# Designing a minibinder for ClpS

The surface covered by this binder is a patch of loops and helices on ClpS, the bacterial adapter protein of the ATP-dependent Clp protease. The binder is a helical chain of 63 residues that begins with a short loop.

Target sequence: MAAETLTLPKKKTDTRPKDDVKKQPPYHVILLNDDDHTFDYVIHMMQTLFGYPREKGYQIALEVHTKGRAIVLTTTKEHAELKRDQIHAFGPDPLLPRSKGSMSAVIEPAE

Starting binder: LFYTEYTLIIELQFYGSPEKVKRVLSKDSPLYKKYKDKVEKGELTDEDYLEAKRELIKLLKEQ

Modelled complex:
């Protein structure tokens, strides 16, 4: 009599242990105001980098303009770092001859 | 940040269809001409923007 019941390792997808992983908070990507870019630049950048519709891009641009900064995304740390770097690489505003480079962004923990 | 002509068009489309916005802006409005002149010169202030927005929204609602 084989008393051994069949143990099948199915549905095992991932061996990732669990809760012993240090929990990371989400991070905000924050766009900072400057005087070398237009509203149109921000709207276009939000669409290109984040897929945001023009209305959302406008609201972000307005908040940056009036409050000096806006959160544009809240995500994992590594993804926030990528998006910050993409903002830093987006380039000068072609509508303003004095624009010489990208806007500035920072990331910070949401908590 | 600097306002452009496009900035105002986006804002107005919150209050009226693209077709209504084009009709209101295509009328030879002194306010819209003043707005565009200041945008072209890089001299548009926040107050200039708000003035143009308020009046053009009113015209959109009156049609």
């Amino acid at each position: 009599m084989a008393a051994e019941t069949l143990t099948l390792p199915k549905k095992k997808t991932d061996t990732r242990p669990k809760d012993d992983v240090k929990k990371q908070p989400p991070y905000h990507v924050i766009l900072l105001n400057d005087d070398d870019h237009t509203f149109d630049y921000v709207i276009h950048m939000m669409q290109t980098l984040f897929g945001y519709p023009r209305e959302k891009g406008y609201q972000i641009a307005l908040e940056v303009h009036t409050k000096g900064r806006a959160i544009v995304l809240t995500t994992t740390k590594e993804h926030a770092e990528l998006k910050r770097d993409q903002i830093h690489a987006f380039g000068p505003d072609p509508l303003l001859p004095r624009s010489k480079g990208s806007m500035s962004a920072v990331i910070e923990p949401a908590e | 940040l600097f306002y452009t002509e496009y900035t105002l068009i986006i804002e107005l489309q919150f209050y009226g269809s693209p077709e209504k916005v084009k009709r209101v802006l295509s009328k030879d409005s002194p306010l819209y001409k003043k707005y565009k002149d200041k945008v072209e010169k890089g001299e548009l202030t926040d107050e200039d923007y708000l003035e143009a927005k308020r009046e053009l929204i009113k015209l959109l609602k009156e049609q």

All structures here are predicted, and every reported effect rests on a model's judgment of the interface, with nothing measured. Each step mutates the running best and is compared with it.

At the start, the binder's opening loop lies against the target loop from N33 to T38. Its first helix continues across target F39, D40 and Y58, and its fourth helix approaches target Y58 and H65.

## The opening loop and the helices beside it

Step 1 is L1F/F2W, and it ranks worse. In the starting design, binder L1 nestles among target H37, F39, V42, A61, V64, H65 and M103, while its backbone hydrogen-bonds to N33, D34 and H65. Binder F2 rests on target D35, T38, L96 and R98, with backbone bonds to H37 and F39.

The variant has no reliable predicted placement. Larger rings may crowd this closely fitted segment, but neither mutation can be blamed individually.

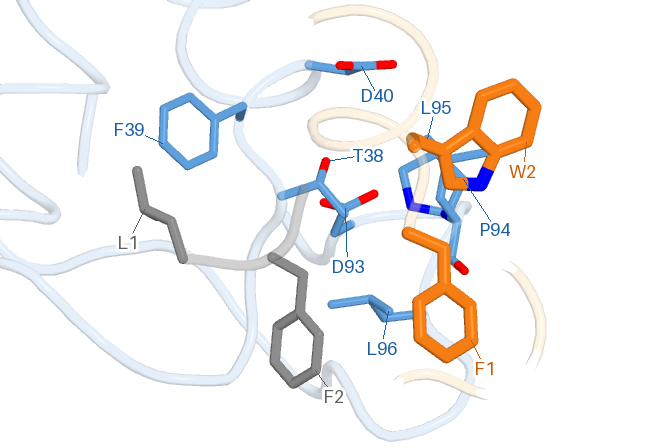
L1F/F2W overlaid on the earlier pose near target T38, F39 and L96, with old side chains in gray, new ones in orange and target residues in blue. Dashes in these pictures mark polar contacts in a single prediction; the text counts only contacts that most of the models share.

Step 2, Y3S/E11W, underperforms in silico. Binder Y3 originally lies against target F39, and binder E11, in the first helix, both touches and hydrogen-bonds to target Y58. Serine gives up an aromatic surface and tryptophan gives up a carboxylate. Either loss could matter, and the model cannot place the variant firmly.

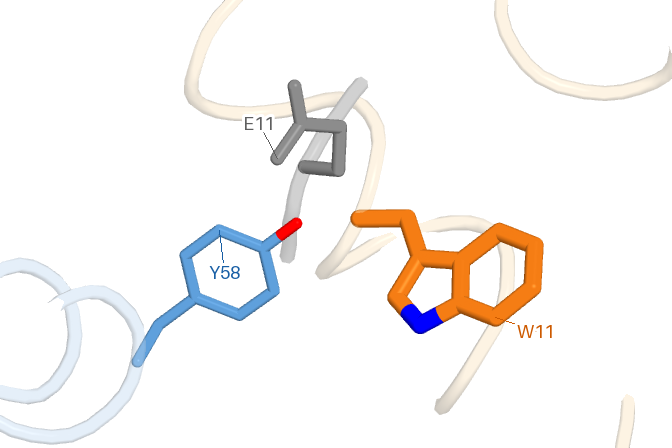
E11W overlaid on the earlier pose beside target Y58.

In step 3, D46W makes the design less likely to bind, by the model. Binder D46 sits in the fourth helix and hydrogen-bonds to target H65. No dependable pose emerges with tryptophan, which suggests that a small polar partner suits this histidine better than a large ring.

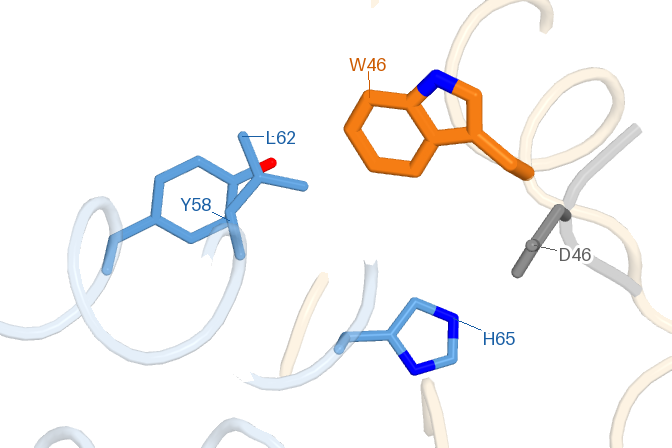
D46W near target Y58, L62 and H65.

Step 4 tests E11W alone, and it ranks worse. The binding geometry is again uncertain, so this mutation is harmful even with binder Y3 intact. Glutamate can accept a hydrogen bond from the hydroxyl of target Y58, a role that tryptophan's bulk probably cannot replace.

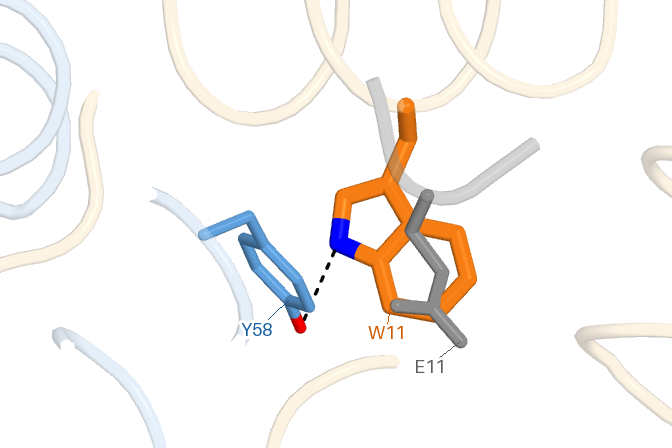
E11W next to target Y58.

With T7I/E11H, step 5 underperforms in silico. Binder T7, in the first helix, starts out touching target F39 and hydrogen-bonding to D40. Isoleucine lacks its hydroxyl, and histidine changes the reach and charge of the binder residue facing target Y58. Without a trustworthy pose or separate tests, the effects cannot be untangled. The starting design remains the running best.

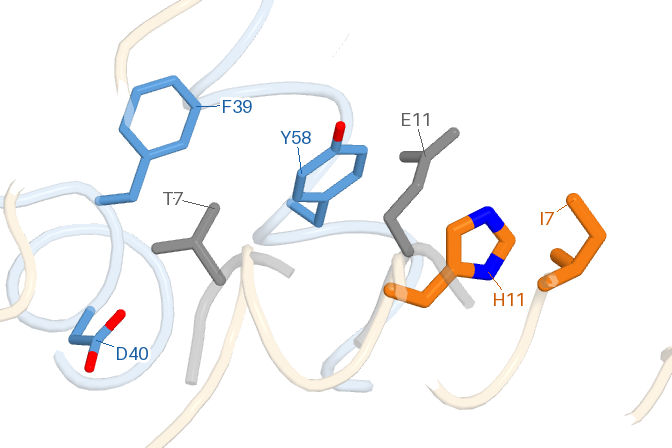
T7I/E11H overlaid on the earlier pose near target F39, D40 and Y58.

## The first two residues

Step 6 introduces F2Q, which ranks better and becomes the running best. Binder Q2 keeps the backbone hydrogen bonds to target H37 and F39 and still touches T38 and L96, but the phenylalanine's packing against D35 and R98 is gone.

A design can therefore improve while touching less of the target. The backbone may do the essential work here, with a slimmer side chain fitting more easily than a ring.

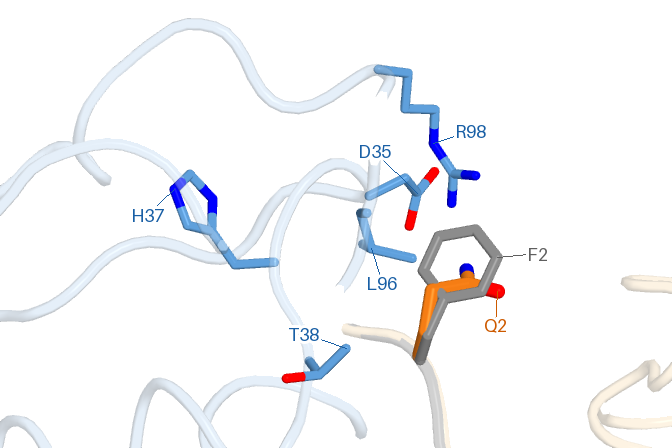
F2Q among target D35, H37, T38, L96 and R98.

Step 7, L1R, is far less likely to bind, by the model. The leucine occupies a pocket lined largely by nonpolar target side chains, including F39, V42, V64 and M103. With arginine, the model finds no convincing arrangement of the complex. The likely reason is that burying a long, charged side chain there costs hydration and offers little in return.

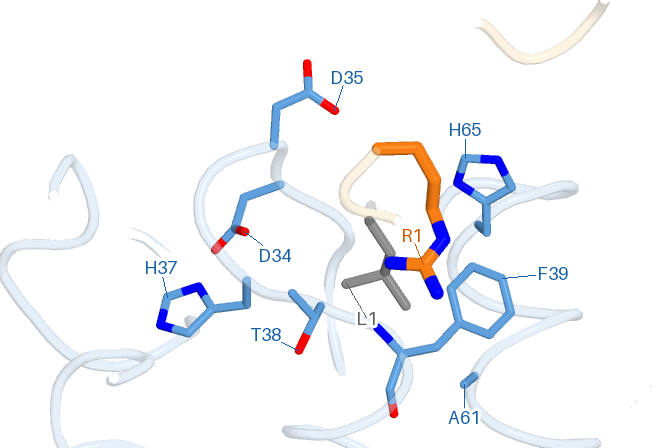
L1R overlaid on the earlier pose near target D34, H37, F39, A61 and H65.

## The face of the first helix

Step 8 combines E5F/I10F and outperforms the running best in silico, so both mutations are carried forward. In the preceding design, binder I10 touches only target Y58, whereas F10 spreads across R54, E55 and Y58. A broad ring can lie against both a tyrosine and the carbon stems of charged side chains.

Elsewhere, the backbone of binder K41 gains a hydrogen bond to target R98, binder D46 packs against target H65, and binder F14 leaves target Y58. Binder position 5 has no consistent target contact in either form. F10 is the more visible explanation, although the pair is not separated.

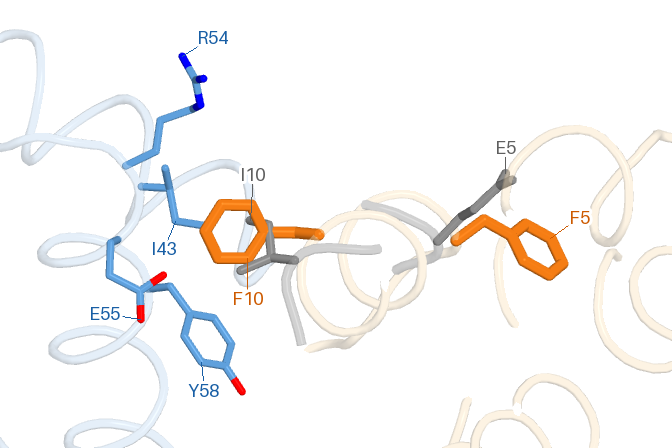
E5F/I10F, with target I43, R54, E55 and Y58 drawn.

In step 9, F10Q/E11V ranks far worse. The binder loses the ring that covers target R54, E55 and Y58, along with the carboxylate that bonds to Y58, and its position becomes uncertain. Stripping two neighboring partners from the same tyrosine plausibly undermines this part of the interface, though their shares are unknown.

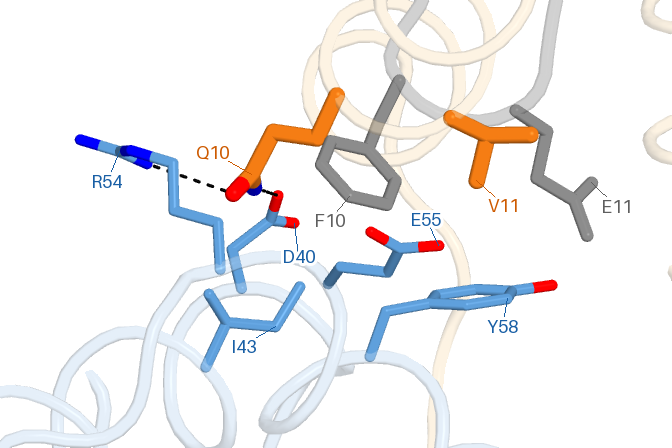
F10Q/E11V near target I43, R54, E55 and Y58.

Step 10 makes Y6L/L56F, and the result is more likely to bind, by the model. Binder L6 rests on target D40, as the tyrosine did, and binder position 56, in the fourth helix, makes no regular target contact before or after.

The changes appear around them. Binder T4 gains packing against target D40 and binder F10 reaches target I43, while binder T7 loses its hydrogen bond to D40 and binder D46 its packing against H65. The first helix may settle differently, through either mutation. Both join the running best.

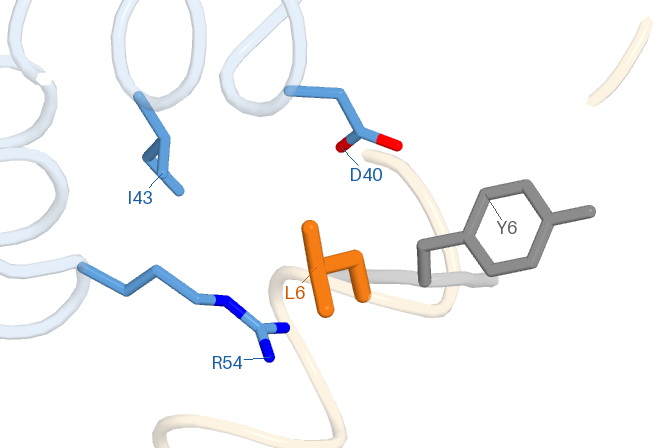
Y6L near target D40, I43 and R54.

## The rim and the N-terminal segment

Step 11, K41S/G42L, underperforms by a wide margin in silico. Binder K41 ends the third helix and G42 lies in the following loop, and both make backbone hydrogen bonds to target R98. The variant loses these bonds, although binder L42 now touches target L96 and binder F14 touches target E55.

Glycine permits backbone angles that leucine disfavors, so the turn may be distorted, but K41S could also contribute. The added packing does not compensate.

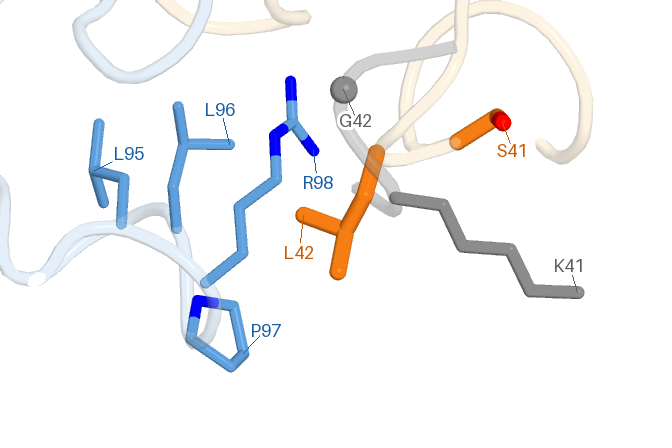
K41S/G42L beside target L95, L96, P97 and R98.

Step 12 is L1N/L6D, which ranks far worse. Asparagine offers a polar amide to the greasy pocket that held binder L1, and aspartate puts a negative charge where binder L6 met target D40. The model gives no credible pose. Poor burial and charge repulsion are both reasonable explanations, and this step cannot distinguish them.

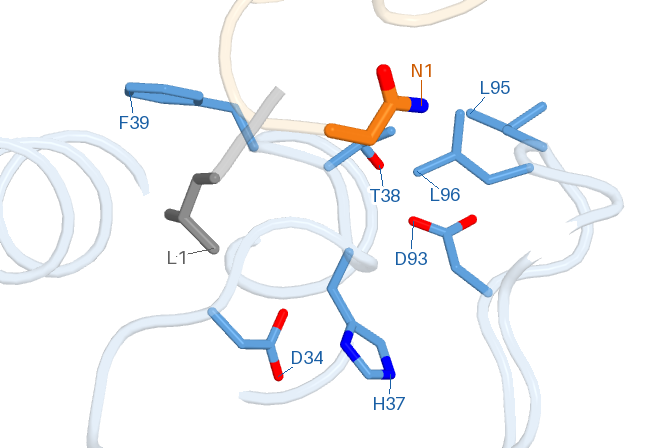
L1N overlaid on the earlier pose near target D34, H37, T38 and F39.

Y3F, in step 13, leaves the design less likely to bind, by the model. In the running best, binder Y3 lies against target F39 and H65 and hydrogen-bonds to H65. Phenylalanine preserves the ring contacts but loses that bond. Since the mutation removes only a hydroxyl, this is unusually clean evidence that the predictions value the polar contact.

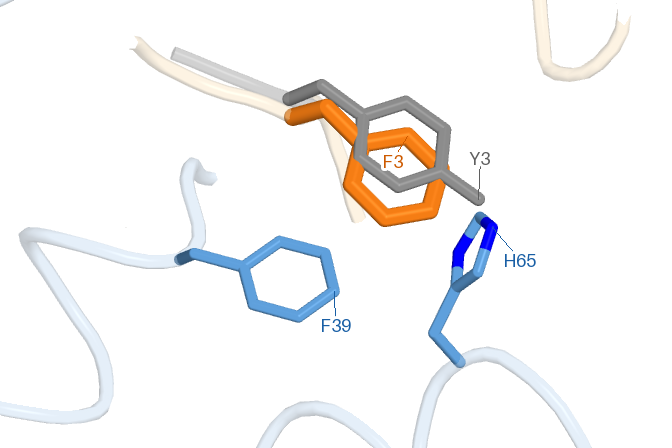
Y3F against target F39 and H65.

Step 14 pairs L6Y/K53T and ranks far worse. The restored binder Y6 touches target D40 just as leucine does, and binder position 53, in the fourth helix, has no persistent target contact with either side chain. The contacts do not explain the drop. It is consistent with a preference for leucine at position 6, but K53T could be acting through the binder's own fold.

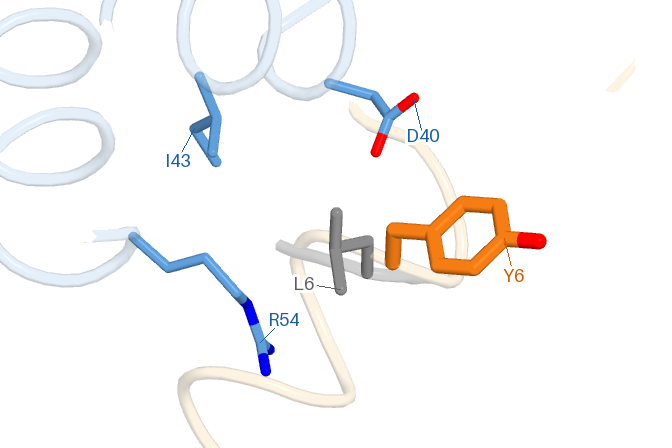
L6Y beside target D40, I43 and R54.

In step 15, Q2I/Y49F outperforms in silico and becomes the running best. Binder I2 gives up glutamine's hydrogen bond to the backbone of target D35. It packs against D35 and H37 as well as T38 and L96, and keeps the backbone bonds to H37 and F39. Binder T7 also gains contact with target Y58.

Binder Y49, in the fourth helix, bonded to target Y58 in the starting design, but by now it has no steady contact, and neither does F49. A compact, branched residue may fit position 2 especially well, though a contribution from Y49F cannot be excluded.

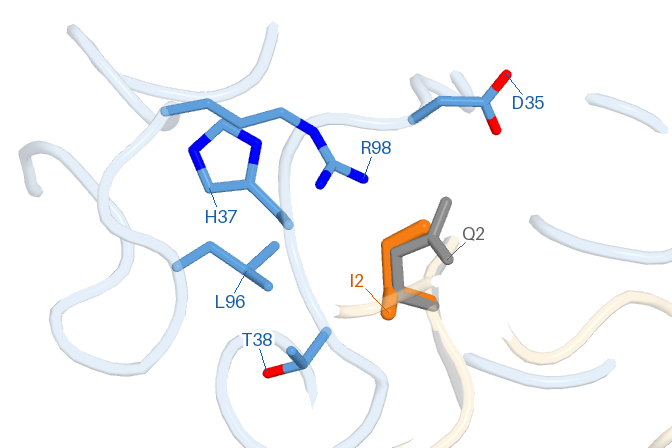
Q2I among target D35, H37, T38, L96 and R98.

Step 16, L6R, is much less likely to bind, by the model. Binder R6 still touches target D40 and even forms a salt bridge with it. However, binder T7 loses contact with target Y58, and binder K41 loses its backbone bond to target R98. The long, charged side chain may shift the binder enough to outweigh an attractive local charge pair.

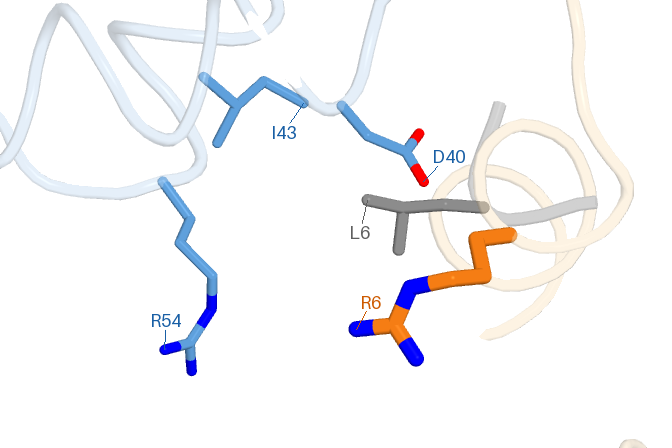
L6R near target D40, I43 and R54.

## What ClpS asks of a binder

The best design overall comes from step 15. It carries F2I/E5F/Y6L/I10F/Y49F/L56F, ranks far better than the start and has a confidently predicted interface.

Final binder: LIYTFLTLIFELQFYGSPEKVKRVLSKDSPLYKKYKDKVEKGELTDEDFLEAKREFIKLLKEQ

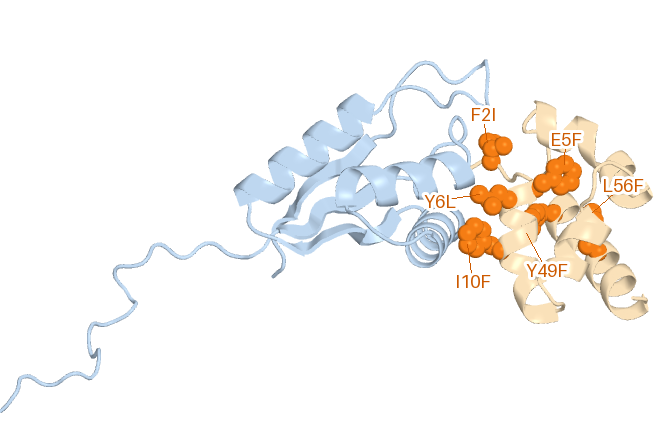
The whole final complex, with the target in pale blue, the binder in pale orange and side chains that differ from the start as orange spheres.

The predictions favor an N-terminal leucine in the target pocket around F39, V42, V64 and M103, held by backbone hydrogen bonds. At binder position 2 they favor glutamine over phenylalanine, and isoleucine appears in the best design, with the same backbone pairing throughout. Binder Y3 and D46 supply polar partners for target H65.

Along the first helix, the favored combination is T4 bonding to target D40, a neutral leucine at position 6, an aromatic ring at 10 over target I43, R54, E55 and Y58, and glutamate at 11 bonding to Y58. The evidence for L6 and F10 comes largely from paired mutations, and F5, F49 and F56 have no demonstrated role of their own.

The predictions argue against charged or polar replacements for binder L1, tryptophan at 11 or 46, removing the hydroxyl of Y3, and disturbing the K41–G42 turn beside target R98. They also disfavor arginine at binder position 6, even though it forms a salt bridge.